# Side-chain chemistry of a minibinder against a bacterial Hsp90 activator homologue

A site that mixes aromatic and aliphatic side chains with charges and exposed backbone poses a double problem: a binder must cover nonpolar surface without stranding polar groups away from water. Here that site belongs to a bacterial Activator of Hsp90 ATPase homologue 1/2-like C-terminal domain-containing protein, and the binder has 63 residues.

Target sequence: MTRGFEAINSVNIDAPRADVWDALTNPAKVKEYLHGTEMSTDWKVGSPIYWRGEWKGKSYEDKGKILEVEPQRLISYTHWSPLGGSEDKPENYHTVTYELDGDDGKTTLTLTQDNNPTKEDAEKMAKDNWGPVLKGLKETAEKQT

Starting binder: PLFYLNFNVLTEEERKELFKDYIEAVKKKRDTSWLSYKAKKQIGEWLKDHPEEKKEADEVLNQ

This is the structural model for those sequences.
């Protein structure tokens, strides 16, 4: 069940799905476009996923669970931050989904992230936070090609 | 990144430090996408009780 409003954004990438998939799943590449974030997971459904970062010497660790992995087609996971001001309960997690569509050499990548409290929040997250991430991911993936 | 940061869970000193980082990035036309939209909204509410910071923000954000 989708909660709240969904942030939705997409980007057209001049790279095959395999290279976009590597940019999504490879921690070294995630670190390039996700503001230095260190992602850790084995990409198995039901396994945890973590994102670690630092601000002003203070470390933080967001976490979630892998929901779905279809190689080169779809990744879905949940995401919760202890700095978000909510309790560690399922209703306070976001579901993030990446879908890859395309033919040889070109990929359309679509991101959704749910559980935004208002339509404006979802639209701003999609544009102002996810937009730059998708642009960086596109650039990272296209370097492989 | 601080995509899901709730500004209000920070100490007052941390809030002032984050505000400074954010407003300096805006002033210098640097990327601010590392900071959650939620936190940006909460900074706006916090500024109502912080007139010196409000003045600085207004000069930068309302160009």

All structures and effects on binding described here come from computation, not experiment. Each step alters the running best, initially the starting binder.

## 1. p.Pro1Phe

The binder's N-terminal Pro1 rests against target Leu34, His35 and Thr37, its backbone hydrogen-bonded to Tyr60. Phenylalanine is predicted to be deleterious. It meets target Leu34, Trp51 and His79 and bonds through its backbone to Asp62, but binder Phe3, Asn6 and Val9 lose contacts, suggesting that the bulky ring displaces the loop.

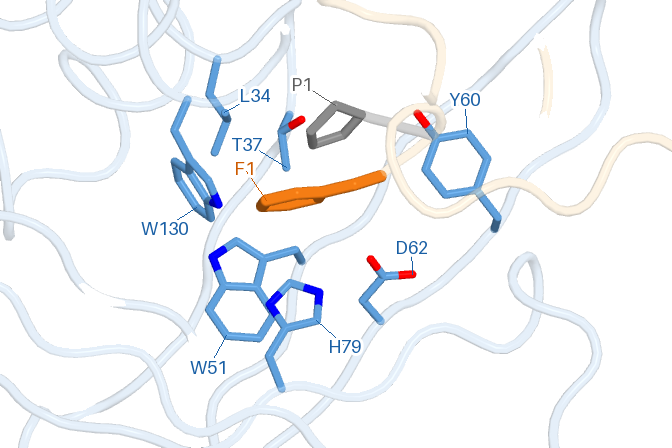
The p.Pro1Phe substitution, old side chain gray and new orange, with target residues including Leu34, Trp51 and His79 in blue. Only one of the repeated predictions is pictured each time, with dashes for its possible hydrogen bonds; the discussion ignores those that don't recur across predictions.

## 2. p.Pro1Met + p.Val9Ala

Binder Pro1, beside target Leu34, His35 and Thr37, changes together with Val9, which touches target Leu83. The pair is predicted to be strongly beneficial and becomes the running best. Met1 nestles among target Leu34, Thr37, Trp51, Tyr60 and Asp62, with backbone hydrogen bonds to Asp62 and Ser81, while Ala9 only grazes target Gly85. Flexible methionine plausibly fits where a rigid ring cannot, although neither substitution is tested alone.

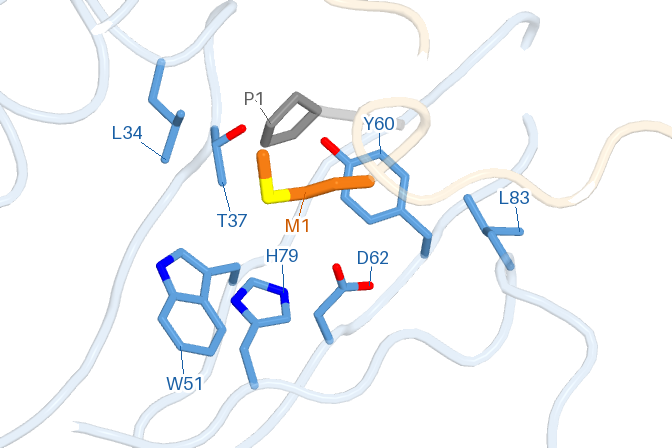
The p.Pro1Met substitution amid target Leu34, Thr37, Trp51, Tyr60 and Asp62.

## 3. p.Lys41Glu

Lys41, in the binder's second helix, forms a salt bridge with target Asp121. Reversing its charge is predicted to be neutral and is not retained. Glu41 pairs with target Lys124 instead, so one bridge apparently replaces another, though binder Tyr37 loses its hydrogen bond to target Glu120.

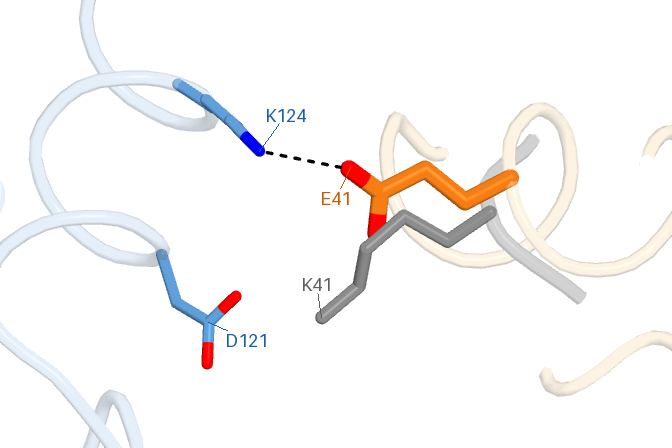
The p.Lys41Glu substitution beside target Asp121 and Lys124.

## 4. p.Leu5Ile + p.Leu18His

Binder Leu5 lies against target Leu83, and Leu18, in the first helix, against target Trp55. Together the substitutions are predicted to be strongly deleterious. Both new residues keep these partners, but binder Met1 loses target Thr37, Trp51 and Tyr60. Branching near the loop backbone or added polarity in the helix could be responsible.

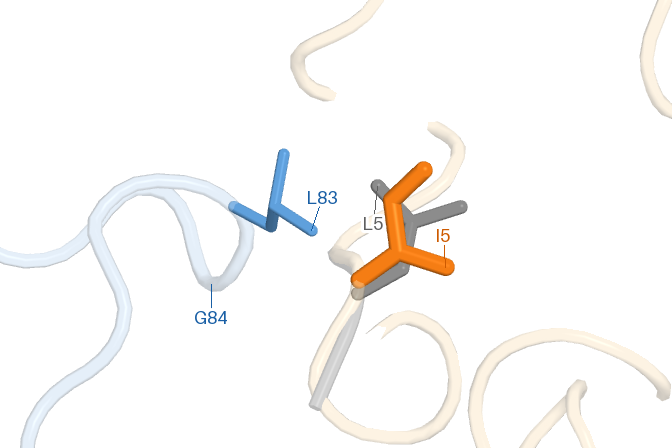
The p.Leu5Ile substitution near target Leu83 and Gly84.

## 5. p.Leu35Met

Leu35, in the loop before the binder's second helix, hydrogen-bonds through its backbone to target Asn129. Methionine here is predicted to be highly deleterious. The bond survives, while binder Met1 loses target Thr37, Tyr60 and Asp62. Local contacts offer no explanation; leucine may support the binder's own fold.

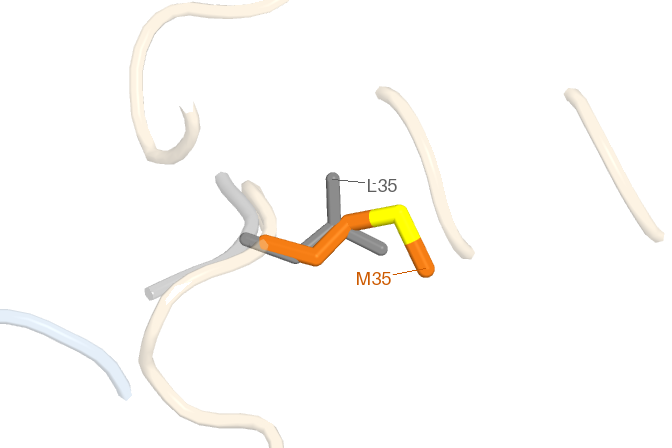
The p.Leu35Met substitution, with no target residue near enough to draw.

## 6. p.Trp34Tyr

Binder Trp34 leans on target His35. The prediction for tyrosine is strongly deleterious. Tyr34 still reaches that histidine, but binder Met1 parts from target Thr37, Tyr60 and Asp62. The larger indole perhaps braces the binder's loops.

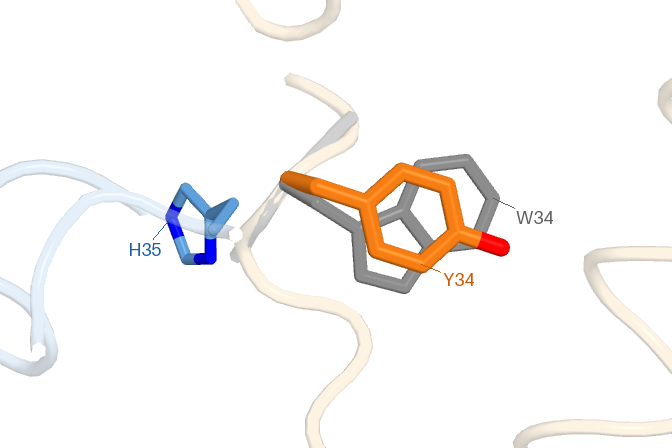
The p.Trp34Tyr substitution beside target His35.

## 7. p.Asn6Asp

Binder Asn6 shares a backbone-to-backbone hydrogen bond with target Leu83 and also bonds to the Gly84 backbone. Aspartate is predicted to be beneficial and joins the running best. Asp6 keeps the Leu83 bond and touches target Gly84 and Gly85 without the second bond, while binder Ser33 regains a hydrogen bond to target His35. A subtly better seating of the loop may account for the gain.

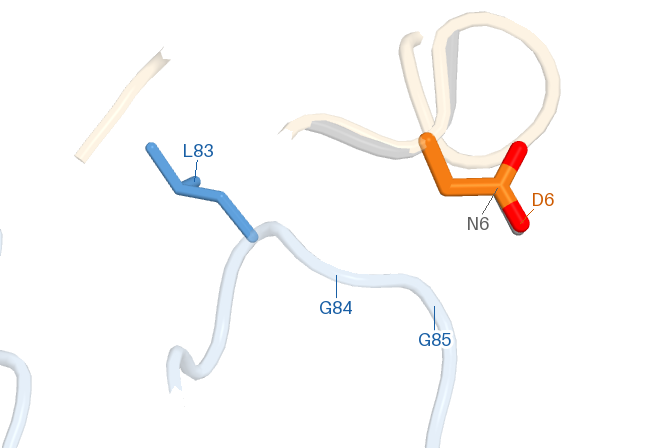
The p.Asn6Asp substitution alongside target Leu83, Gly84 and Gly85.

## 8. p.Leu18Val

Binder Leu18 covers part of target Trp55. Shortening it to valine is predicted to be neutral, and leucine stays. Val18 still touches the indole, suggesting that a smaller nonpolar group suffices.

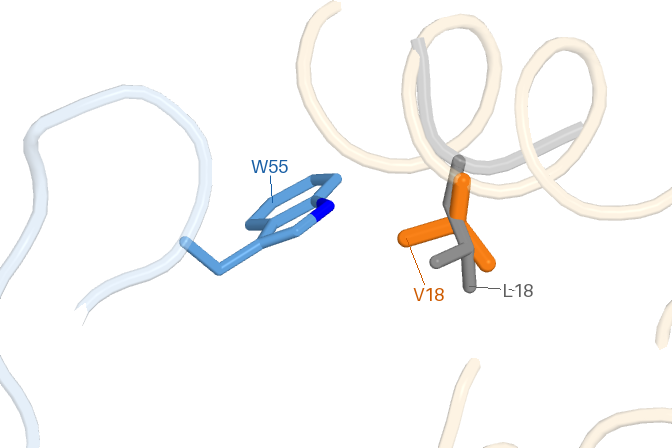
The p.Leu18Val substitution next to target Trp55.

## 9. p.Leu2Glu + p.Leu35Tyr

Binder Leu2 contacts target Trp55, and the Leu35 backbone bonds to target Asn129. This combination is predicted to be severely deleterious. Both contacts persist, but binder Met1 loses target Leu34, Tyr60 and Asp62. A carboxylate beside the indole, extra bulk at position 35, or both may unsettle the interface.

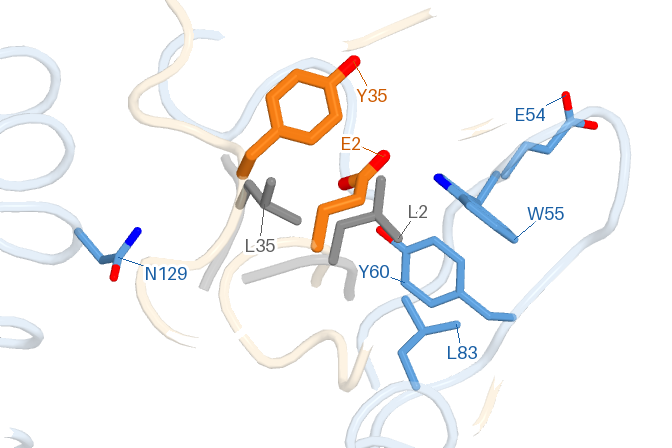
The p.Leu2Glu + p.Leu35Tyr pair with target Trp55, Tyr60 and Asn129.

## 10. p.Phe3Gln + p.Tyr37His

Binder Phe3 sits among target His35, Met125, Asn129, Trp130 and Val133. Binder Tyr37 lies along target Glu120, Asp121 and Lys124, hydrogen-bonding to Glu120 and, by its backbone, Asn129. Replacing both is predicted to be strongly deleterious. Gln3 retains only target Met125, and His37 only target Lys124. Lost aromatic packing is a likely cost, though it cannot be apportioned between them.

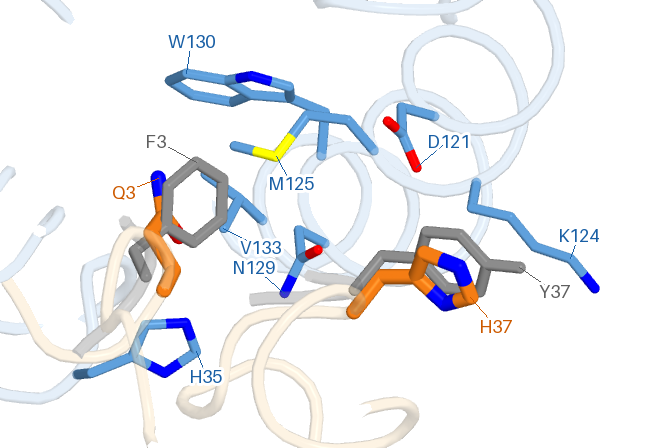
The p.Phe3Gln + p.Tyr37His pair with target Lys124, Met125, Asn129 and Trp130.

## 11. p.Glu17Asp + p.Ser33His

In the binder's first helix, Glu17 touches target Trp55; loop residue Ser33 hydrogen-bonds to target His35 and Asn129. A strongly deleterious effect is predicted. Asp17 contacts target Trp55 and Lys56, while His33 meets target Asp128 and Pro132 but forfeits the His35 bond. Histidine may be too large here, although the shorter acid could contribute.

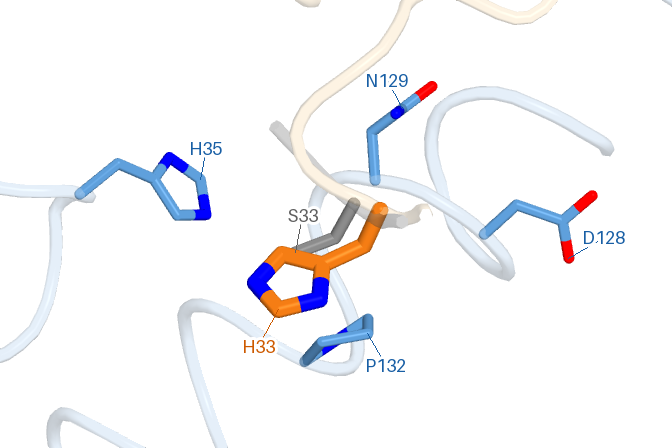
The p.Ser33His substitution among target His35, Asp128, Asn129 and Pro132.

## 12. p.Leu35Lys + p.Lys41Ser

Binder Leu35 supplies a backbone bond to target Asn129, and Lys41 the bridge to target Asp121. The pair is predicted to be highly deleterious. The modelled placement is too uncertain to assign new contacts, so blaming the added charge or the removed bridge would be conjecture.

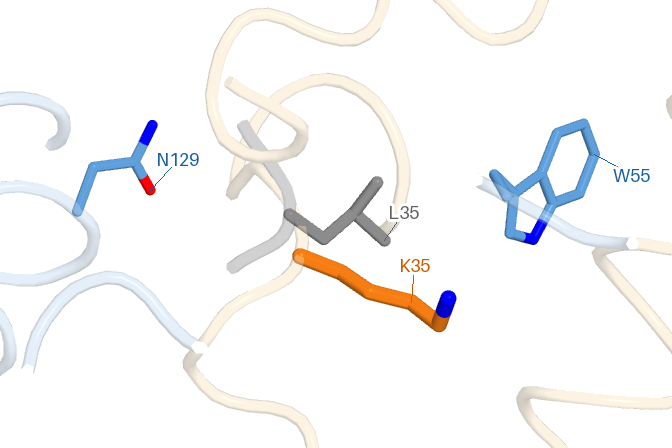
The p.Leu35Lys substitution with target Trp55 and Asn129.

## 13. p.Trp34Tyr

Binder Trp34, still against target His35, is now replaced in the presence of Asp6. Tyrosine is again predicted to be strongly deleterious. It keeps the histidine contact, but neighbouring Ser33 loses its bond to target His35 and its packing against Asn129, consistent with tryptophan shaping this loop.

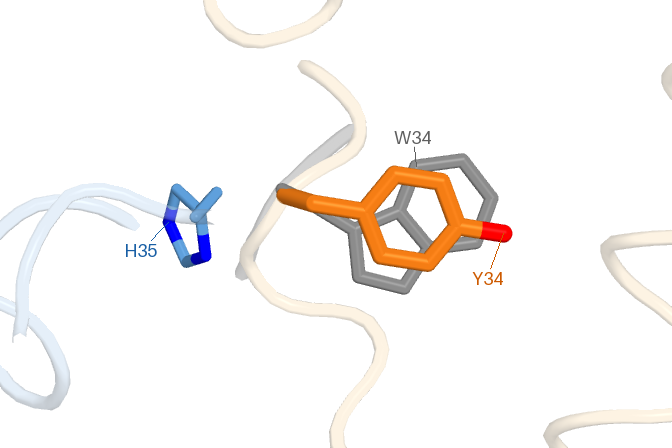
The p.Trp34Tyr substitution near target His35.

## 14. p.Leu18Glu

Binder Leu18 offers target Trp55 a nonpolar surface. Glutamate is predicted to be deleterious. Glu18 gains a hydrogen bond to Trp55 and a salt bridge with target Lys56, yet binder Met1 loses packing against target Trp51, Tyr60 and Asp62. The new polar bonds probably cannot repay that loss and the cost of desolvating a charge.

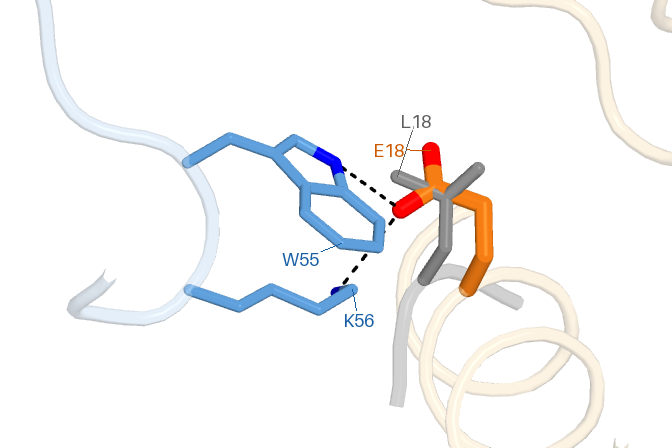
The p.Leu18Glu substitution beside target Trp55 and Lys56.

## 15. p.Phe3Leu + p.Ser33Asp

Binder Phe3 occupies the patch around target Met125 and Trp130, while Ser33 bonds to target His35 and Asn129. Changing both is predicted to be severely deleterious. Leu3 reaches only target Asn129 and Trp130, and Asp33 touches target Pro132 with neither hydrogen bond. Either loss could explain the result.

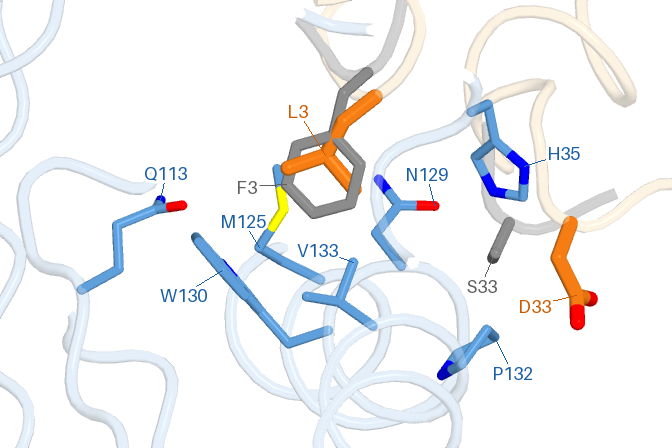
The p.Phe3Leu + p.Ser33Asp pair with target His35, Met125, Asn129, Trp130 and Pro132.

## 16. p.Met1Val + p.Phe3Ile

Binder Met1 extends to target Trp51 and Tyr60, and Phe3 spans the surface from target His35 to Val133. The double substitution is predicted to be strongly deleterious. Val1 keeps just target Leu34 and the backbone bond to Asp62; Ile3 loses target His35 and Val133. Both branched residues seem too short, though their effects are not separated.

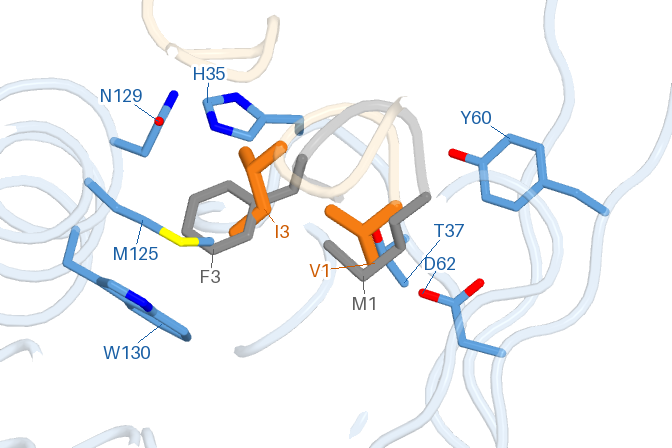
The p.Met1Val + p.Phe3Ile pair with target Tyr60, Asp62, Met125 and Trp130.

## The resulting design and the target's preferences

The best design overall carries p.Pro1Met + p.Asn6Asp + p.Val9Ala. Its interface is confidently modelled and predicted to be far better than the starting one.

Final binder: MLFYLDFNALTEEERKELFKDYIEAVKKKRDTSWLSYKAKKQIGEWLKDHPEEKKEADEVLNQ

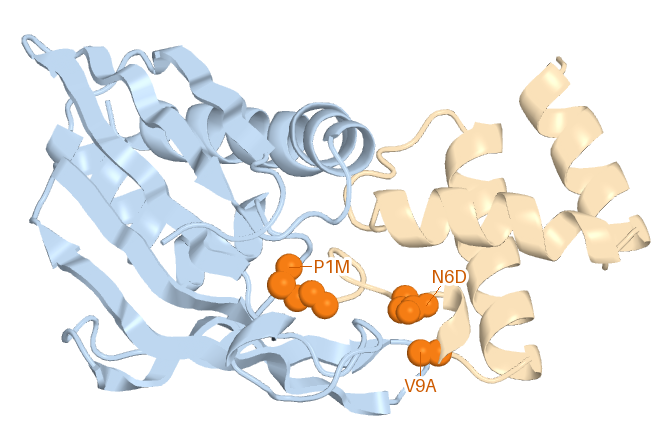
The final complex, with the target pale blue, the binder pale orange and side chains that differ from the start as orange spheres.

The predictions favor a binder anchored by its N-terminal loop: long, flexible Met1 beside target Trp51 and Tyr60, aromatic Phe3 against target Met125 and Trp130, and Asp6 along the target's Leu83–Gly85 loop. Binder Tyr4, never varied, adds packing and a hydrogen bond to target Gln113.

Elsewhere on the binder they favor leucine or valine at position 18, small polar Ser33, large Trp34, Leu35 and aromatic Tyr37, while position 41 accepts either charge. Support for Met1, Phe3, Ser33 and Tyr37 comes only from paired substitutions. The predictions argue against phenylalanine at position 1, smaller residues at 3, an acid at 18, and even conservative replacements at 34 and 35.